Design review of a minibinder against NudI

The target is the nucleoside triphosphatase NudI from Eubacteriales.

Target sequence: MDEYVKKLRKHIGNAPLLLVAAGAIIHKNRKILLQRRADNGNWAIHGGILELGETVEETVKRELNEEIGINPTELKLYKIFSGEDMHTVYPNGDEVYFINVIFLCEGYEGELKQDNEEVIELKWFDVDNLPRDINAPVDKAILKDIEKVLL

Starting binder: SEEEKLIESVKDAIVKVGLKGKLVSELTPEEKLKLYKEINEEMKKRGYYYDLDARKRIARIVVAVKEEQRQ

Predicted starting complex, target first:
């Protein structure tokens, strides 16, 4: 829950914020696990905003548990994405530039949540056949980058 | 309140798409997508739009409303 962002918005309105997000690409047997977002029906990477006091690893672990029900056992920093490709304007006019810390996760414990209130569907996609309907330009940029590395 | 308006948007959407009486766990991906599209439309009618935090809040409201409807 982003109480920190809500407090900031009371002071600055819709003006641009610089926020840190952390996420994971879950890769196994040349497939990537993606989640279908409830809010727009498009495919996305798992992750969320850092909360005050969290490490990026703590954020990823928390978000993976919340969104897909797993505890990662193998997390390696893949890449930090930043700049104009990480720019988002939400429908209410809120503007954000993200620093996205992306991990590669090739091991985990727990059972995937098939029945999740935030996620319509979880699906494994072949690395060479990723879906075209991607949630946001942020997700597209990250997936294009790792596609090149994993192929 | 803002939350009350979101709850009413969710309730109206459930009725419009004909999914009353089913838990979220019982919905197909197609049913979930249809429901969330209608929630977005109901929110727009009330002047609400998705923000950074909205996805998780709305999802939790949907679960709560459907559980309440099942009793």
């Amino acid at each position: 829950m982003d109480e920190y962002v809500k407090k900031l918005r009371k002071h600055i309105g819709n003006a641009p914020l610089l926020l840190v997000a952390a996420g994971a690409i879950i890769h196994k047997n040349r497939k990537i696990l993606l989640q279908r977002r409830a809010d727009n029906g498009n495919w996305a990477i798992h992750g969320g905003i850092l909360e005050l006091g969290e490490t990026v690893e703590e954020t990823v672990k928390r978000e993976l548990n919340e969104e897909i029900g797993i505890n990662p056992t193998e997390l390696k920093l893949y890449k930090i994405f930043s700049g104009e490709d990480m720019h988002t304007v939400y429908p209410n006019g809120d503007e954000v530039y993200f620093i996205n810390v992306i991990f590669l996760c090739e091991g985990y414990e727990g059972e995937l949540k098939q029945d999740n209130e935030e996620v319509i569907e979880l699906k494994w996609f072949d690395v060479d056949n990723l879906p075209r309907d991607i949630n946001a330009p942020v997700d597209k940029a990250i997936l294009k980058d790792i596609e090149k590395v994993l192929l | 309140s803002e939350e009350e308006k979101l709850i009413e948007s969710v309730k109206d959407a459930i009725v419009k798409v004909g999914l009353k009486g089913k838990l979220v766990s019982e919905l197909t991906p197609e049913e979930k997508l249809k429901l969330y599209k209608e929630i977005n439309e109901e929110m727009k009618k009330r002047g609400y739009y998705y923000d950074l935090d909205a996805r998780k809040r709305i999802a939790r409201i949907v679960v709560a409303v459907k559980e309440e409807q099942r009793q």

All structures and binding effects described here were predicted by computation, not measured in a laboratory.

1. The P29E/Y36F/N40S/A59G variant looked like a worse binder than its parent, the starting design, in the predictions. It could not be placed reliably, so its contacts were unknown. In the parent, binder P29 and A59 lay against target E121 and E117/E118, while Y36 and N40 hydrogen-bonded to the target backbone at E117 and D39. Removing the tyrosine hydroxyl and shortening the asparagine may have cost those bonds.

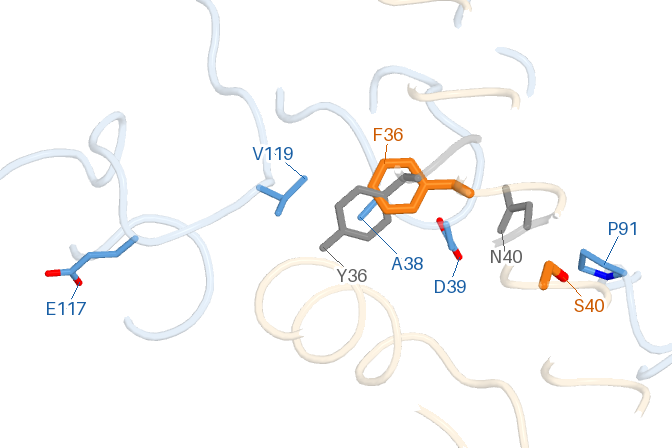
Y36F and N40S near target A38, D39 and E117, with old side chains gray, new ones orange and target residues blue. Only one of the repeated predictions is pictured each time, with dashes for its possible hydrogen bonds; the discussion ignores those that don't recur across predictions.

2. The binder with Y50P was predicted to outbind the parent by a wide margin. In the binder's loop, tyrosine had rested against target D39 and P91. Proline kept the P91 contact and gained a backbone-to-backbone hydrogen bond with target N92, probably because its ring held the loop in a suitable shape. This variant became the parent.

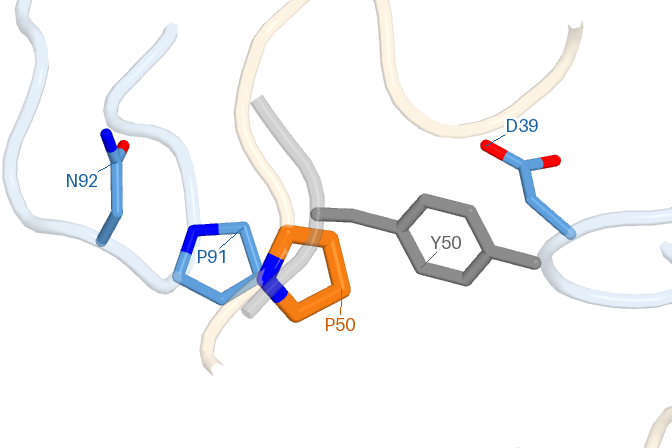
Y50P beside target D39, P91 and N92.

3. P29F pushed predicted binding downward. In the binder's second helix, proline had met only target E121, whereas phenylalanine also reached R36 and I120. The extra contacts did not explain the loss, though the ring may have been too bulky to sit comfortably. The parent stayed.

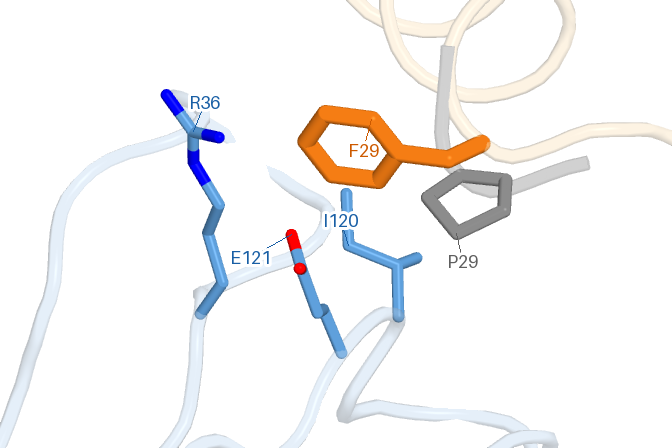
P29F beside target R36, I120 and E121.

4. With A54L/I61T, computed affinity fell far below the parent's, and no dependable binding position emerged. Neither of these residues in the binder's third helix had been in regular contact with the target. A larger side chain at 54 or a more polar one at 61 may have disturbed the binder's own fold.

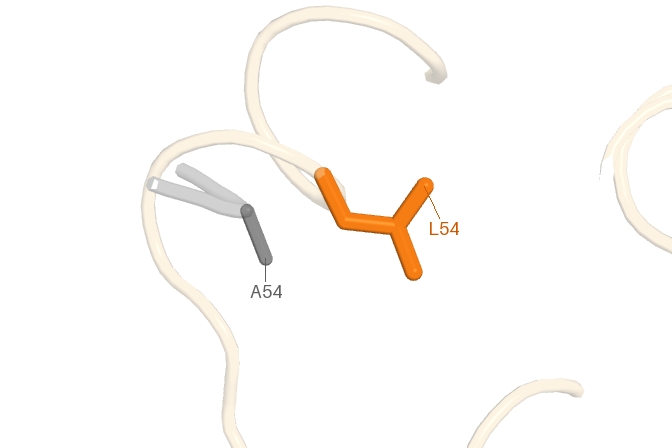
A54L overlaid on the parent's pose, with no target residue near enough to draw.

5. Swapping in M43L/L52I/A59V/V63I gave a stronger predicted binder, which became the parent. Binder I52 kept leucine's contacts with target I49 and Y90 and added F98, a plausible fit for a branched side chain in a hydrophobic patch. In the third helix, V59 kept target E118 but lost E117, and I63 stayed against E117. L43 remained away from the interface. Binder K32 also gained a hydrogen bond to the backbone of target N116. No single swap could be credited.

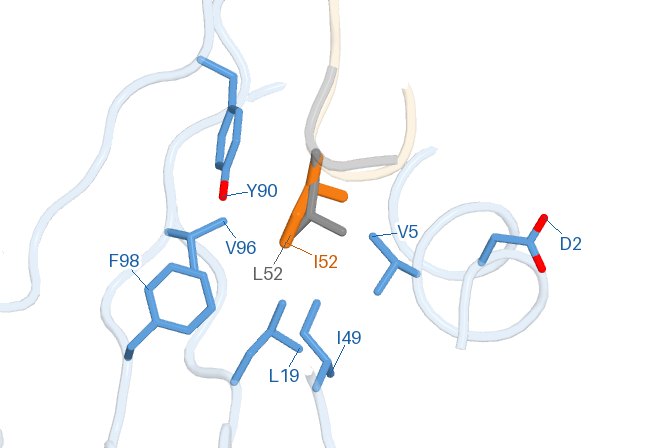
L52I among target residues including I49, Y90 and F98.

6. Predicted affinity for the E67R variant went up. The glutamate near the end of the binder's third helix had sat close to target E117, and arginine replaced that like-charge pairing with a salt bridge. Turning repulsion into attraction was the likely benefit, and R67 was carried forward.

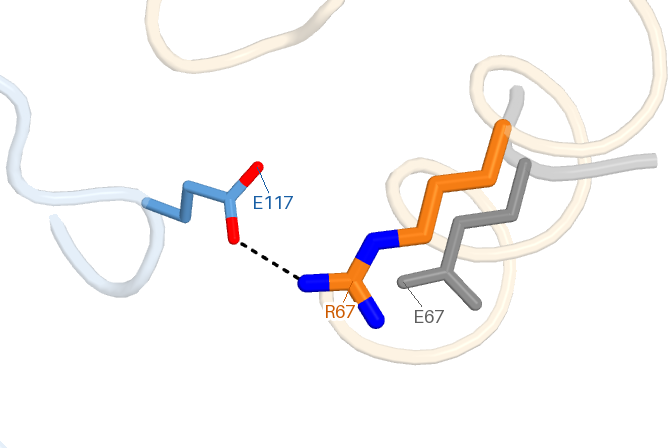
Binder swap E67R beside target E117.

7. The V24K/P29E/N40K/Y49Q variant looked like a far worse binder than the parent, and the prediction left its position uncertain. In the parent, binder V24 and P29 touched target E117 and E121, N40 bonded to the backbone of D39, and Y49 covered P91 and N92. Glutamate at 29 could have been repelled by E121, but any of the swaps might have contributed.

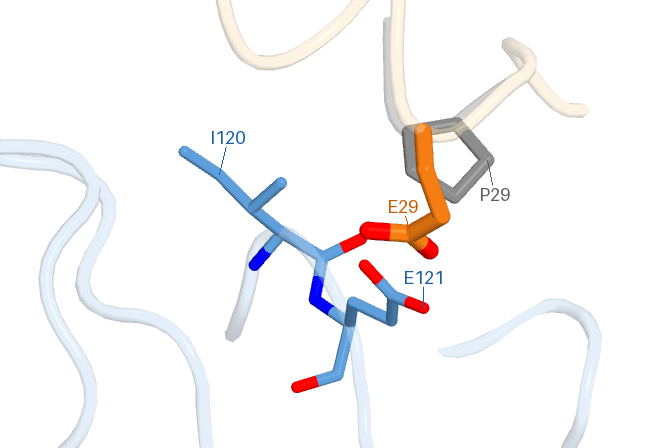
P29E overlaid on the parent's pose, near target I120 and E121.

8. The binder with L33V/D51P/R55E/R57M was predicted to underperform the parent badly and had no trustworthy placement. Binder L33 had leaned on target R36 and I120, while D51 only grazed Y90, N92 and D94. R55 had formed a salt bridge with target E67, and R57 sat near target K6. A shorter side chain at 33, a second consecutive loop proline and a reversed charge at 55 were all possible causes.

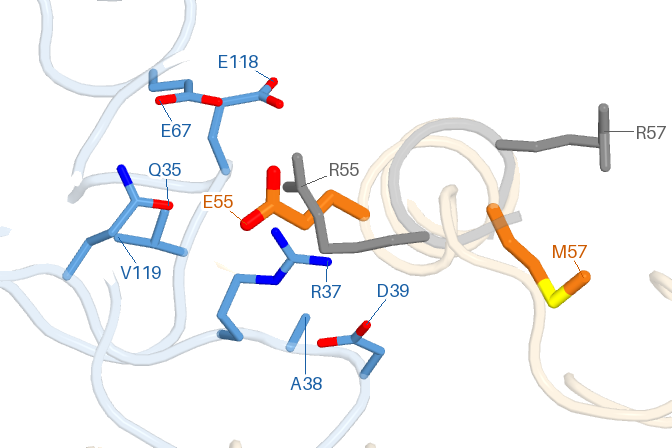
R55E and R57M overlaid on the parent's pose, with target residues including R37, D39 and E67.

9. V59S/R67E pushed predicted binding sharply downward. Binder S59 traded valine's contact with target E118 for contact with E117 and a hydrogen bond to its backbone. Glutamate at binder position 67 gave up the E117 salt bridge, and binder K32 lost a bond to the backbone of target V119. Undoing round 6 probably accounted for part of the drop.

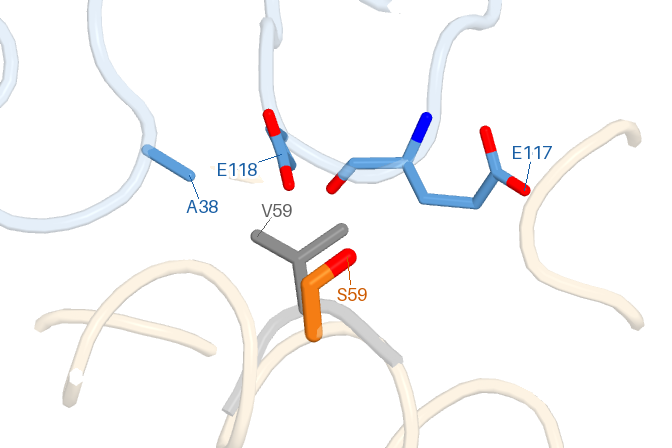
V59S beside target A38, E117 and E118.

10. With P29V/D53G, modelled affinity rose above the parent's, and both swaps were kept. Binder V29 touched target E121 as proline had, and G53 skimmed target D2 as aspartate had, so the contacts offered little explanation. Removing a negative charge near D2 may have helped, as may replacing a proline in the second helix.

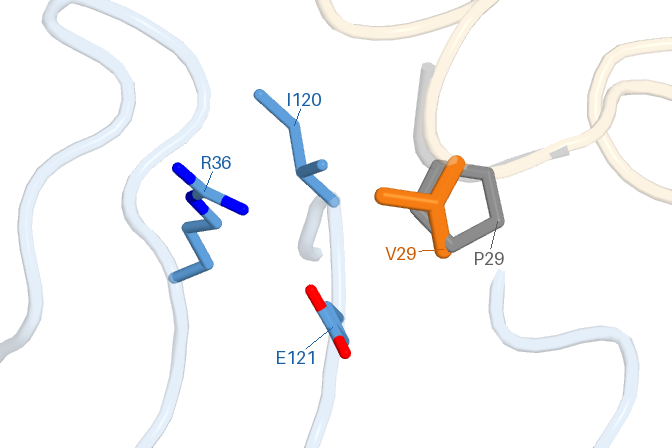
P29V beside target R36, I120 and E121.

11. Swapping in V24N/V29Y/R55E/R57Y left a much weaker predicted binder. Binder N24 added a hydrogen bond to the backbone of target E117, and Y29 reached out to bond with target Q114. However, E55 and Y57 lost the arginines' salt bridges to target E67 and D2, and E55 lay against acidic target D39. The less favorable charges may have outweighed the new bonds, and Y29 repeated the aromatic bulk of round 3.

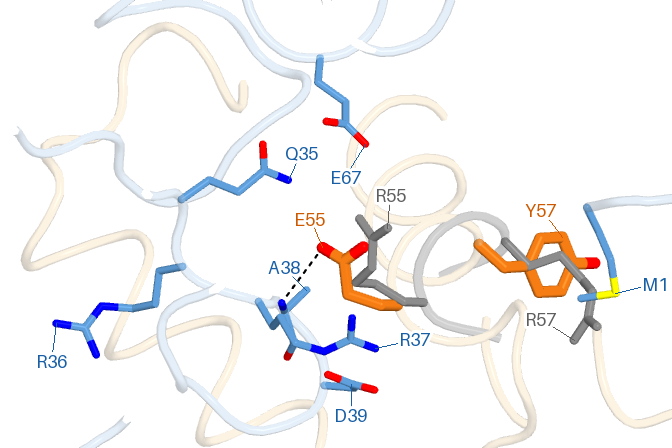
R55E and R57Y with target residues including M1, R37, D39 and E67.

12. Predicted affinity for E31Q/K44E/Y49K/R55P stayed about the same, and the parent was retained. Binder positions 31 and 44 remained off the interface. K49 kept target N92 but lost P91, while P55 kept D39 but lost R37 and the salt bridge to target E67. Binder K56 moved its own salt bridge from target E66 to E67, perhaps compensating. R55 was apparently replaceable in this setting.

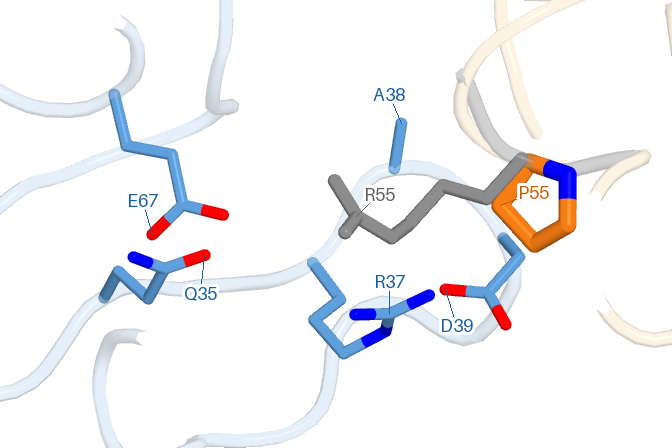
R55P near target R37, D39 and E67.

13. The V24L/K32Q/D51Q/R67F variant looked far worse than the parent in the predictions, with no credible bound arrangement. Binder K32 had hydrogen-bonded to the target backbone at N116 and V119, while V24 and R67 both engaged target E117. Removing positive charges from this acidic loop plausibly outweighed any relief from neutralizing binder D51 near target D2 and D94.

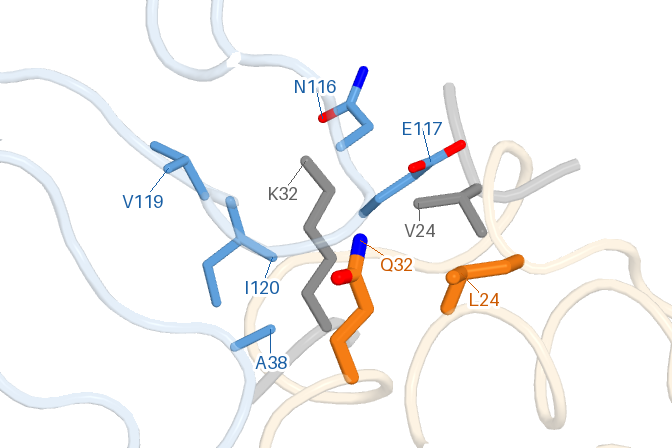
K32Q and V24L overlaid on the parent's pose, near target N116, E117, V119 and I120.

14. The binder with L33M/Y36L/D51N/I63E was predicted to fall far short of the parent, and where it sat was unresolved. Binder L33 and Y36 had together covered target R36, A38 and I120, and I63 had rested against E117. Reshaping that cover or placing glutamate beside E117 could each have hurt. D51N removed a charge near target D2 and D94, but its own effect was unknown.

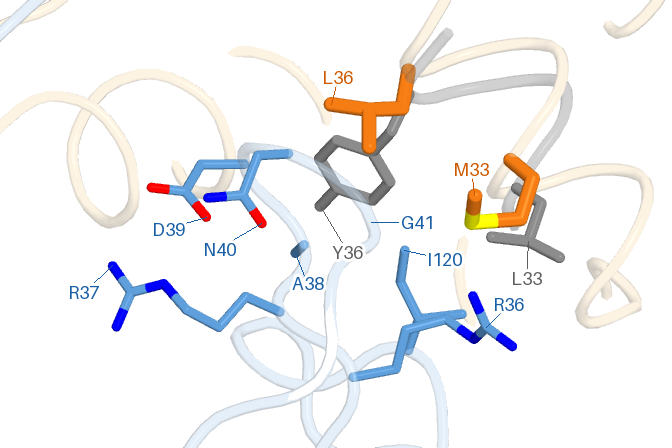
Y36L and L33M overlaid on the parent's pose, near target R36, A38 and I120.

15. Y49M/I52T left predicted binding about level, so the parent stayed. In the binder's loop, M49 preserved tyrosine's contacts with target P91 and N92, while the smaller, polar T52 kept Y90 but lost I49 and F98. Binder K56 again shifted to target E67, and R60 gained a salt bridge with target E66. Either this compensated, or the deeper hydrophobic contacts mattered less than round 5 suggested.

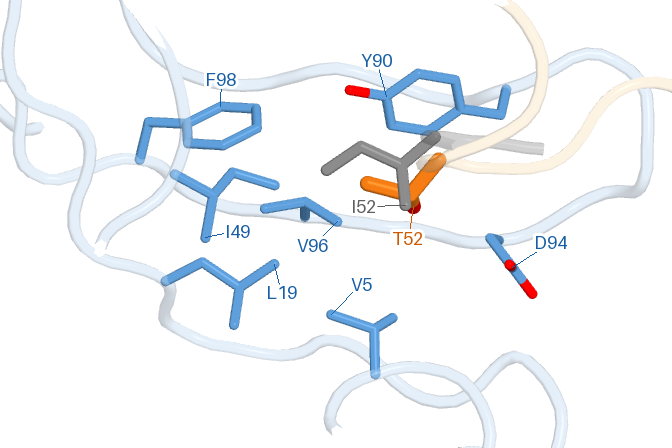
I52T among target residues including I49, Y90 and F98.

16. With K32E/R55H, computed affinity dropped far below the parent's. Binder E32 lost lysine's backbone bonds to target N116 and V119 and hardly reached I120. H55 lost the salt bridge to target E67 but bonded to the backbone of A38. Binder V24, S25 and L33 also lost contacts along target D115 to I120. Since round 12 had tolerated losing R55, the reversed charge at 32 was the likelier cause.

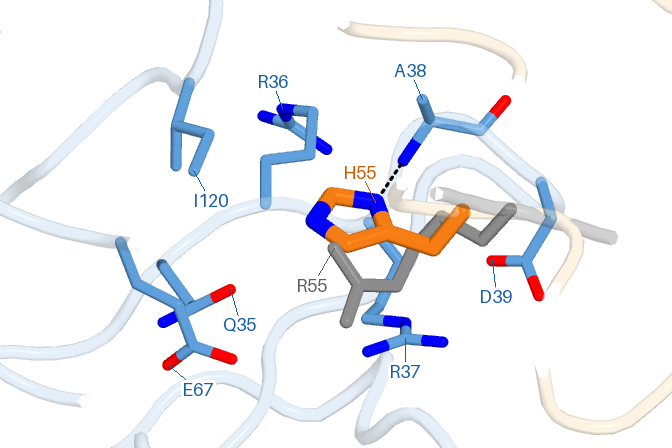
R55H with target residues including R37, A38, D39 and E67.

17. Swapping in Y49L/G53Y/R57D/R67K gave a weaker predicted binder. Binder Y53 made new contacts with target D2, V5 and K6, including backbone hydrogen bonds, but L49 lost target P91 and D57 lost the salt bridge to D2. K67 no longer held target E117 despite keeping a positive charge, hinting that arginine's reach mattered. The swaps' effects could not be separated.

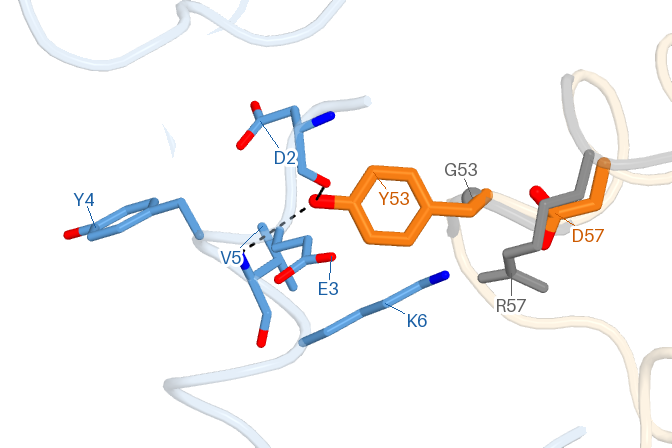
G53Y and R57D beside target residues D2 through K6.

18. Predicted affinity for the V24R variant went down steeply. In this binder loop, valine had simply touched target E117, whereas arginine also hydrogen-bonded to the backbone of N116, E117 and V119. Meanwhile, binder S25 lost target D115 and E117, and K32 lost its N116 bond. The long side chain seemed to compete with K32 and displace its neighbor, despite suiting the target's charge.

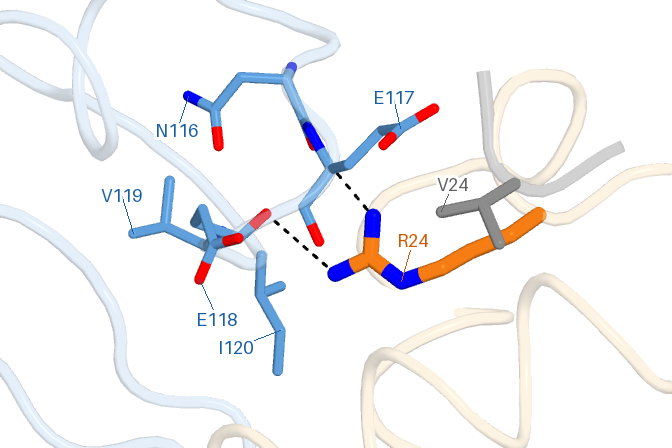
V24R beside target residues N116 through I120.

The best design was the round 10 variant, predicted to bind far better than the start through a confidently modelled interface. It carried P29V/M43L/Y50P/L52I/D53G/A59V/V63I/E67R.

Final binder: SEEEKLIESVKDAIVKVGLKGKLVSELTVEEKLKLYKEINEELKKRGYYPDIGARKRIVRIVIAVKREQRQ

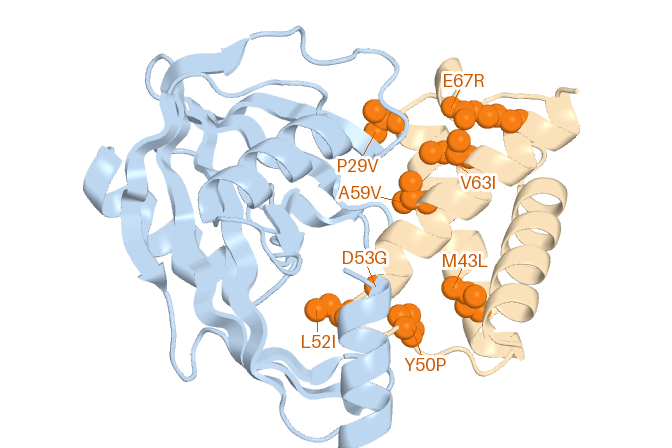
The final complex, with the target pale blue, the binder pale orange and side chains that differ from the start as orange spheres.

The predictions favored a binder that held both the target's P91/N92 loop and its acidic stretch from D115 to E121. The clearest support, from single swaps, was for proline at binder position 50, with its backbone bond to target N92, and arginine at 67, paired with target E117. Compact valine suited 24, where arginine failed alone and every other replacement came in a losing combination. Position 29 accommodated valine or proline, while aromatic rings fared poorly.

Evidence from combined swaps favored keeping binder K32 against the target backbone, L33 and Y36 over target I120, and nonpolar residues at 59 and 63. Binder N40, K56 and R57 supplied polar contacts to target D39, E63/E66 and D2, though none was tested alone. Positions 49, 52 and 55 appeared more forgiving.

The predictions argued against acidic binder residues at 67 and, less directly, at 29, 32, 55 and 63, all of which faced acidic parts of the target. They also advised care at 54 and 61, outside the interface. Extra contacts alone were a poor guide, since P29F and V24R each made more of their own and lowered predicted affinity.